Editing a minibinder against a Rhodococcus GGDEF domain-containing protein

The target is a GGDEF domain-containing protein from an unclassified Rhodococcus.

Target sequence: MLVPTILMASLRSSVTAMTARLVDLADTDPLTGLLNRRGLTARVTVMLDQACSFDVSLQACLVDIDHFKSVDDDFGHAIGDDVLVEVAATLHAVAGPDAVVARLGGEEFPVLGLVPSMGGVEGNRTGETRLRKCSPNHCPG

Starting binder, the initial baseline: HEEPIVDEVQETLRALKEDGGLSDEQIERYRRRLEEAEEELEREVEEYQRELAREAGSSGSFELIENILQTAALIAMVRAIIKALDRVAARRR

In silico complex, binder last:
């Protein structure tokens, strides 16, 4: 009696963990652990619904590290994986836990956040400032 | 404003790619220059953040946020290169 119950609970837990891993793999960039394009799209959909429901604005900024290499094209395409991992970790830390950070197309890192329509930035720690709007916040109707 | 630091980063990356061409003196010189650049960039981020705190909710805040994020990315690149230089130095010891 007790053994079958424990086995079924263990199997259920394993399936749940495996399902979560499959979703993570589909929606995340394997190098940096940030959201990929699919994960970002899903998250933007949720954020737009929240913006409409709670009268907040979606703000977005695109960080493109290729800007630092505009002088030498030979090095713009040769950024090592370690550099990308470090940039991802630093942007995640600076943007804060409520921001959405993704990696698109190698060297582009969108950073998105929801801000109150009244401007809610309050002299936070260095890593928690709100993100620049890169495209209009949009609410149908 | 960013050009000298971008040049420093690119020069260091070139030198790292030519593995075995760096003397211990060159490694220490690159490391020192990059550490100084990192400190300057950190001061810039702190200044942007103080300015952002004073301007909370104004239209200028969005430009400051963009500057903070772009400078943070450059800091991350400088840190990664310093770590690469440290790895090269460690192999020679």
């Amino acid at each position: 009696m007790l053994v079958p119950t424990i086995l079924m609970a263990s199997l259920r837990s394993s399936v749940t963990a495996m399902t979560a891993r499959l979703v993570d793999l589909a929606d995340t960039d394997p190098l940096t652990g940030l959201l990929n394009r699919r994960g970002l799209t899903a998250r933007v959909t949720v954020m737009l619904d929240q913006a409409c429901s709670f009268d907040v604005s979606l703000q977005a900024c695109l960080v493109d590290i290729d800007h630092f290499k505009s002088v030498d094209d030979d090095f713009g395409h040769a950024i090592g994986d370690d550099v990308l991992v470090e940039v991802a970790a630093t942007l995640h830390a600076v943007a804060g836990p409520d921001a959405v950070v993704a990696r698109l197309g190698g060297e582009e890192f969108p950073v998105l956040g929801l801000v109150p329509s009244m401007g809610g930035v309050e002299g936070n720690r260095t890593g928690e400032t709100r993100l620049r709007k890169c495209s209009p916040n949009h609410c149908p109707g | 404003h960013e050009e000298p630091i971008v040049d420093e980063v690119q020069e260091t990356l070139r030198a790292l790619k030519e593995d075995g061409g760096l003397s211990d003196e060159q490694i220490e010189r690159y490391r020192r220059r990059l550490e100084e650049a990192e400190e300057e960039l950190e001061r810039e981020v702190e200044e942007y953040q103080r300015e952002l705190a004073r301007e909370a909710g104004s239209s200028g805040s969005f430009e400051l946020i963009e500057n903070i994020l772009q400078t943070a990315a450059l800091i991350a690149m400088v840190r990664a290169i310093i770590k690469a230089l440290d790895r090269v130095a460690a192999r020679r010891r």

All structures and binding effects described here are computed predictions, not measurements.

1. The binder's I65, in helix 3, lies against the target's R130, L131 and R132, so what does I65R do? The candidate ranks higher and becomes the baseline. The binder settles differently, with R65 against target Q59, while in helix 1, L13 reaches target V71 and K17 forms a salt bridge with target D74. The benefit may come from this repositioning as much as from the arginine itself.

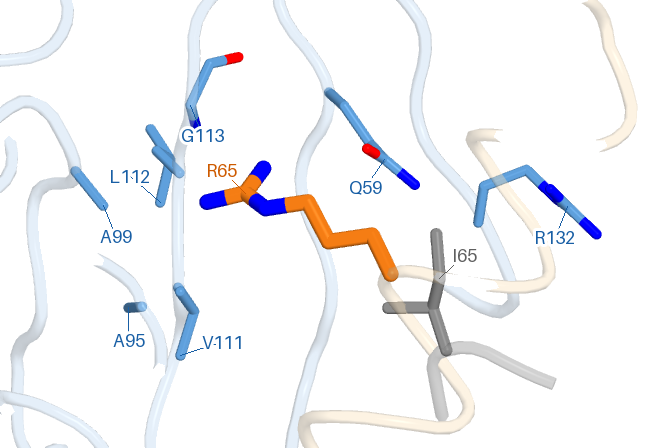
I65R is shown near target Q59, V111 and R132, with the old side chain gray, the new one orange and target residues blue. Dashes in these pictures mark polar contacts in a single prediction; the text goes by what most predictions agree on, which may be fewer bonds.

2. With R65 resting on target Q59, how does R65M fare? It ranks lower and is dropped. Methionine finds no lasting partner, the binder moves, and its F62 loses a hydrogen bond to the Q59 backbone. Since arginine beats both isoleucine and methionine, this spot probably suits a long side chain with a polar tip.

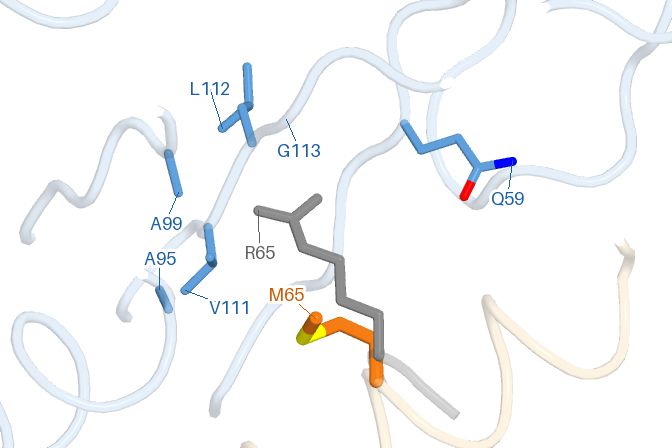
R65M is shown near target Q59, A95 and V111.

3. Binder V6 grazes target F68, while E8 and the loop residue A56 have no regular partners. What comes of V6H+E8L+A56P? Ranking higher, this candidate becomes the baseline. In an adjusted pose, H6 leans on target H67 and hydrogen-bonds to it, P56 brushes target P116, and L8 stays free. The hydrogen bond is a plausible contributor, but no edit is isolated.

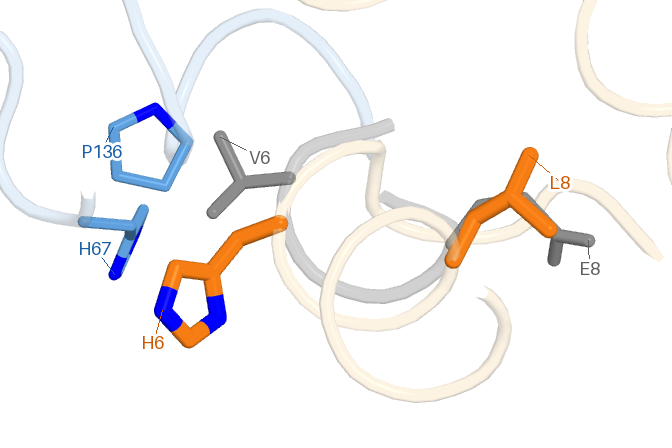
V6H and E8L are shown near target H67 and P136, with the old binder laid onto the new pose.

4. What about L16Y+E66I+K83E, where binder L16 skims target F75, E66 touches target C61, and K83 pairs with target E86? The candidate ranks far lower, yields no reliable placement, and is discarded. Putting glutamate opposite E86 could turn attraction into repulsion, though the other edits may also matter.

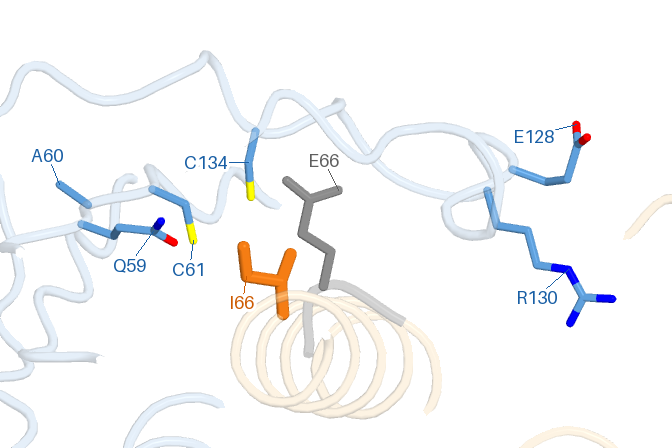
E66I is shown near target Q59, C61 and R130.

5. V45, in the binder's helix 2, makes no consistent contact with the target. How does V45F compare? It ranks higher and joins the baseline. F45 reaches target V94, and binder H6 gains a hydrogen bond to the backbone of target H67. The larger ring likely covers a hydrophobic spot that valine is too short to reach.

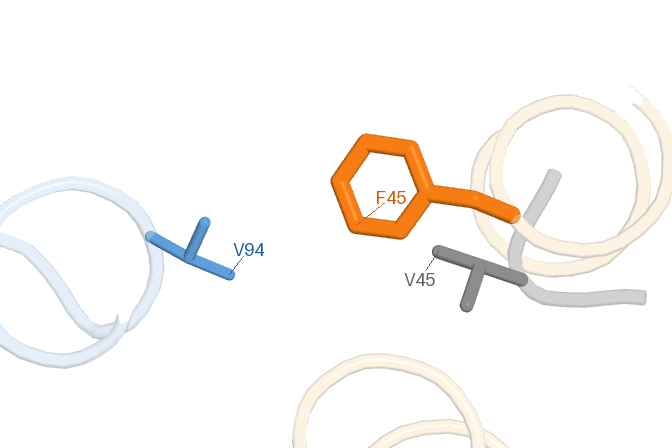
V45F is shown with target V94.

6. Does S59P matter, at a binder loop position with no settled partner? The ranking is about level, and the baseline stays. P59 just reaches target M118, while binder H6 loses its packing against target H67, and L69 loses target A95. Such a glancing new contact seems to offer little.

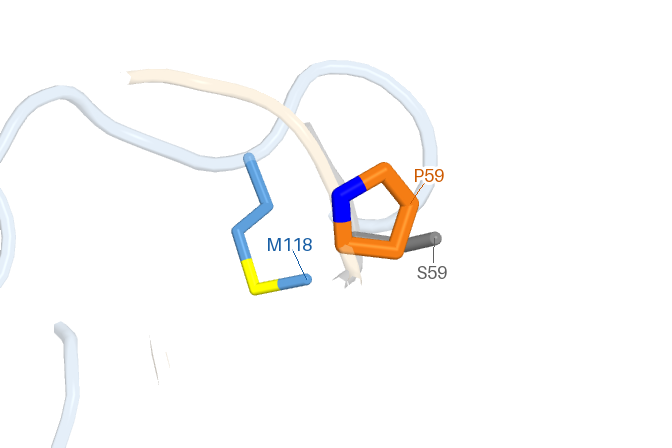
S59P is shown with target M118.

7. Binder K17 now sits against target D72 and F75, so what follows from K17R? The rank hardly moves, and the edit is not kept. Arginine touches the same residues, though binder H6 loses its hydrogen bond to the target backbone. Either long, positive side chain appears to serve beside this acidic stretch.

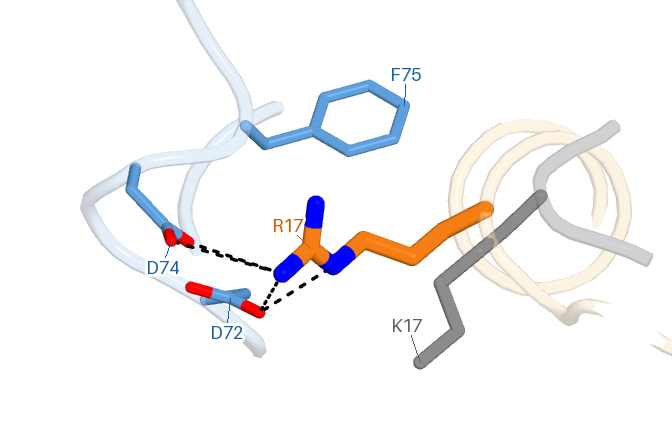
K17R is shown near target D72, D74 and F75.

8. Binder H6 and Q10 both hydrogen-bond to the backbone of target H67 and touch F68, while R65 meets target Q59 and V115. Where does H6T+Q10I+R65Y land? It ranks lower and is set aside. In the rearranged complex, T6 has no partner, I10 meets target V71 and Y65 turns to target C61. Helix 1 gains contacts with target D74 and F75, but binder V9 and L74 leave F68, and F62 loses its hydrogen bond to Q59. Those losses may outweigh the gains.

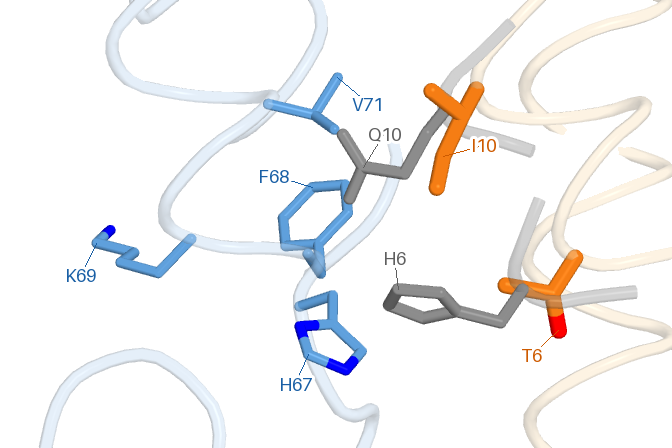
Q10I and H6T are shown near target H67, F68 and V71.

9. How does H6R+F62R+A76K+R87H fare? Binder H6 engages target H67 and F68, F62 holds Q59, A76 nestles against E86, V87 and T90, and R87 pairs with D82. The candidate ranks far lower, leaving the baseline in place. The binder is displaced: R6 only skims target D64, R62 touches Q59 without the hydrogen bond, K76 keeps only T90, and H87 loses the salt bridge. Binder F45 and R65 also lose their partners. Crowding at position 76 is one possible cause among several.

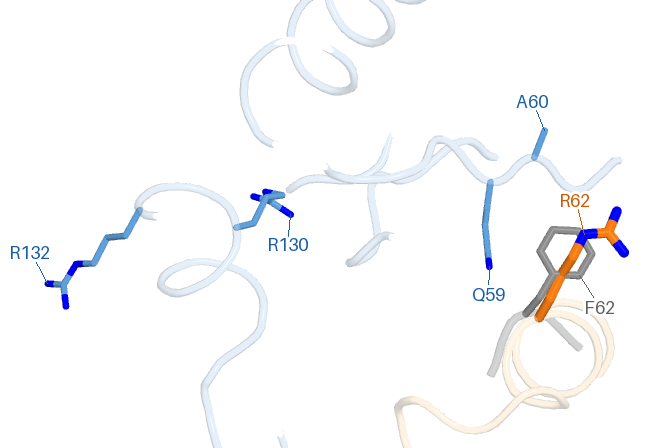
F62R is shown near target Q59, R130 and R132.

10. Binder I5 touches target F68, N67 has no firm contact, L69 sits among target C61, L91, A95 and V111, and A80 meets target V83. What does I5L+N67D+L69E+A80F bring? It ranks far lower and is rejected, with no dependable model of the complex. Burying a charge in the hydrophobic pocket around L69 is a likely penalty, and a ring at position 80 may add crowding.

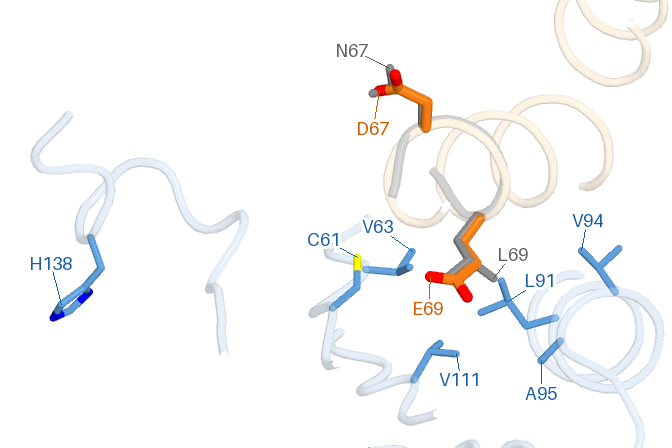
L69E and N67D are shown near target C61, L91, A95 and V111.

11. What happens with Q10M+K17R+E38K+A80V? Binder Q10 contacts target H67 and F68, K17 lies by D72 and F75, E38 has no partner, and A80 touches V83. This candidate ranks higher, and all its edits enter the baseline. M10 meets target V71, R17 forms a salt bridge with D74, V80 spreads across D82, V83 and E86, and K38 stays free. Binder R79 also pairs with target E86, although H6 and L74 let go of F68. Fuller packing and charge pairing may explain the gain. K17R made no difference alone, so it is unlikely to be the sole cause.

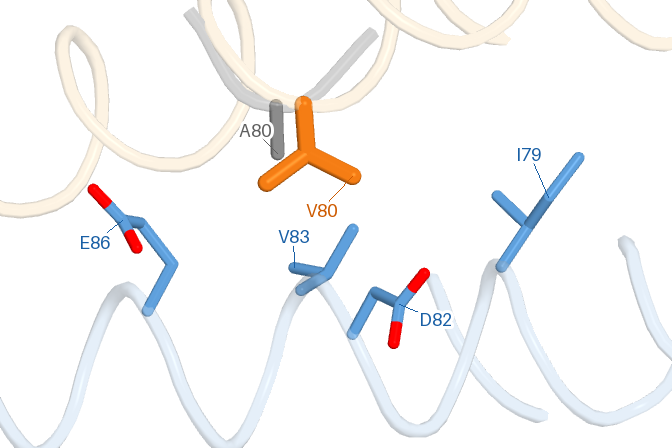
A80V is shown near target I79, D82, V83 and E86.

12. Binder S58 lies in a loop with no regular target contact, so what is the effect of S58G? The ranking is essentially unchanged, as is the baseline. Glycine finds no partner either, suggesting that this side chain contributes little.

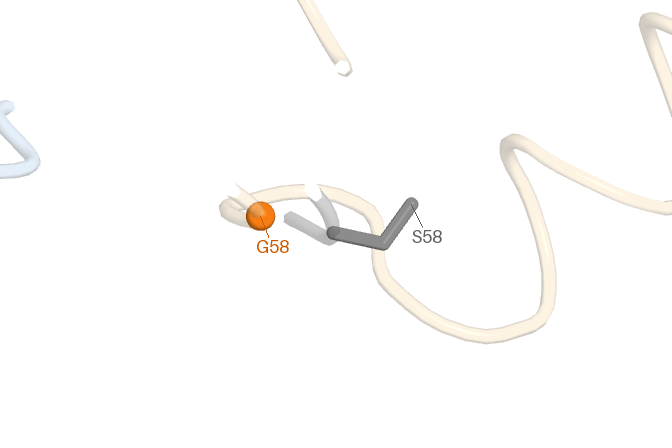
S58G is shown with no target residue close enough to draw.

13. Binder E66 lies against target C61. How does E66S compare? It ranks about even and is not adopted. Serine only brushes C61, and as the binder moves, F62 loses target V115 and its hydrogen bond to Q59, while R65 leaves Q59. The contacts do not explain why these losses cost so little.

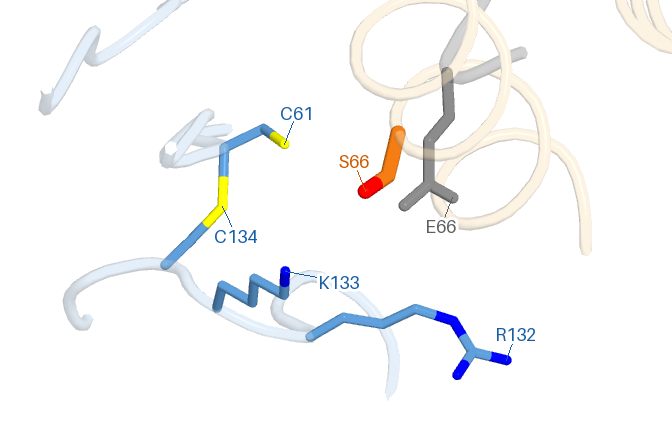
E66S is shown near target C61, R132 and C134.

14. What of D19P, at a binder loop residue that stays clear of the target? The candidate roughly ties with the baseline, which is retained. P19 also makes no contact, and the loop apparently tolerates its rigidity.

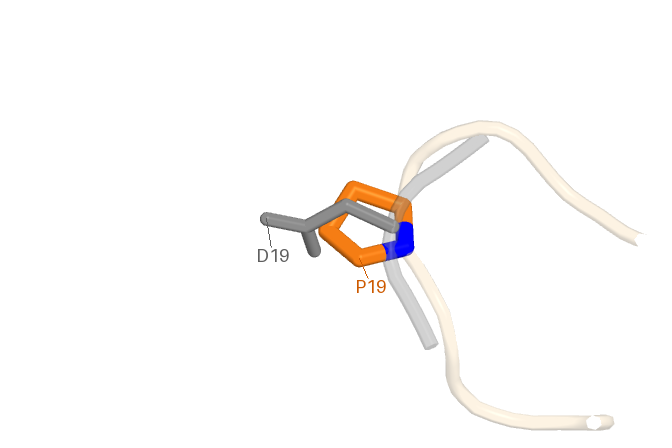
D19P is shown with no target residue close enough to draw.

15. Binder H6 now grazes target D66, V9 touches F68, and V80 covers D82, V83 and E86. Where does H6Y+V9I+V80Y rank? Far lower, so it is not kept. Y6 meets target H67, I9 retains F68, and Y80 contacts I79, D82 and V83, with a hydrogen bond to D82. These reasonable-looking contacts do not explain the drop, although both candidates with a ring at position 80 fare poorly, each alongside other edits.

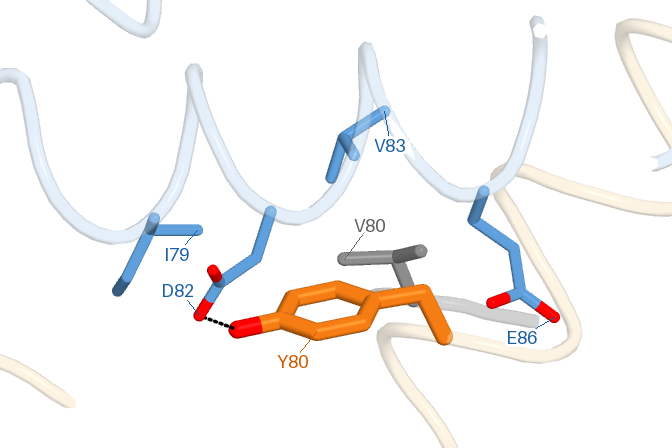
V80Y is shown near target I79, D82, V83 and E86.

16. With binder A76 tucked against target E86, V87 and T90, what does A76N do? It ranks far lower and is discarded, and the binder can no longer be placed with confidence. This lone edit suggests that the close approach between helices leaves little room for a larger, polar side chain, which also fits the candidate containing A76K.

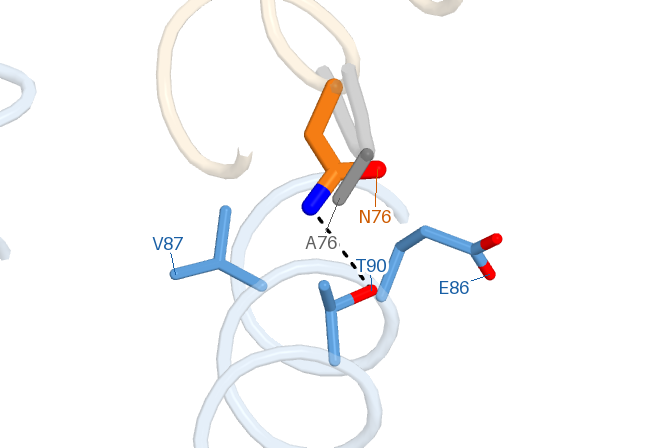
A76N is shown near target E86, V87 and T90.

17. Binder F62 touches target Q59 and V115 and hydrogen-bonds to the Q59 backbone, A72 skims T90 and V94, and I81 skims F68. How does F62V+A72K+I81M turn out? The candidate ranks far lower, and the baseline stands. V62 touches Q59 but loses the hydrogen bond and V115, while M81 brushes target F68 and I79. K72 lies on target T90 and V94, and binder F45 loses V94. Lysine may be displacing that useful ring, though shrinking F62 could also hurt.

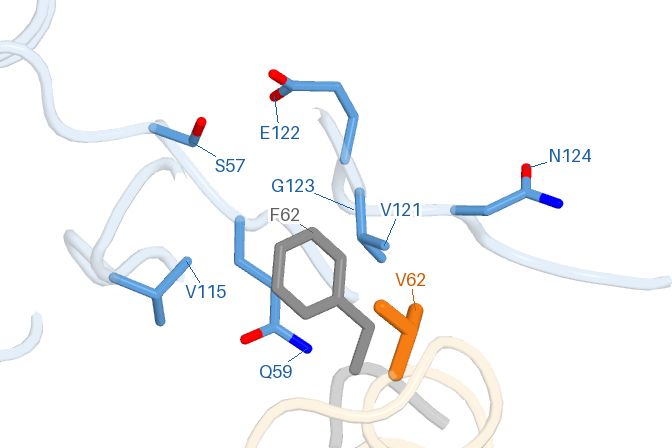
F62V is shown near target S57, Q59 and V115.

The best design overall is candidate 11, carrying V6H+E8L+Q10M+K17R+E38K+V45F+A56P+I65R+A80V. It ranks far higher than the start, and its interface is predicted with confidence.

Final binder: HEEPIHDLVMETLRALREDGGLSDEQIERYRRRLEEAKEELEREFEEYQRELAREPGSSGSFELRENILQTAALIAMVRVIIKALDRVAARRR

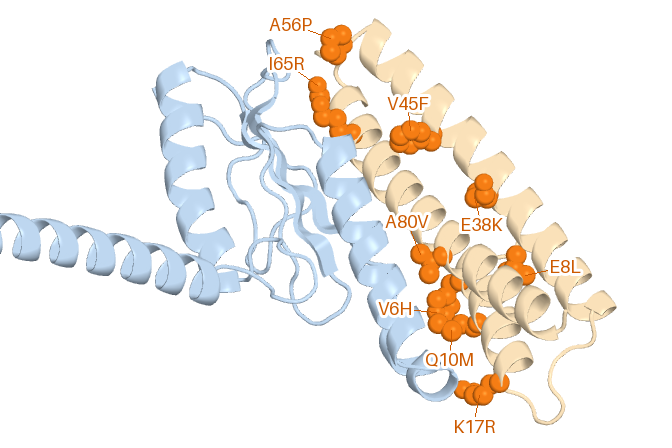
The final complex is shown with the target pale blue, the binder pale orange and side chains that differ from the start as orange spheres.

The predictions favor a binder that covers this target's hydrophobic surface and pairs with the acids beside it. In helix 3, L69 fills the pocket of target C61, L91, A95 and V111, and M77 covers target F68 and V83. Where this helix meets the target's, the favored residues are compact: alanine at 76 and alanine or valine at 80. Binder F62 and R65 lie against target Q59 and V115, and phenylalanine at 45 reaches target V94. In helix 1, hydrophobic V9, M10, L13 and L16 cover target F68, V71 and F75, while positive R17 and, in helix 3, R79 pair with target D74 and E86. Binder loop positions 19, 58 and 59 appear tolerant.

Single edits argue against asparagine at binder position 76 and methionine at 65. Grouped edits suggest, less firmly, avoiding a charge at 69, rings at 80, lysine at 72 or 76, an acid at 83, and the loss of phenylalanine at 62.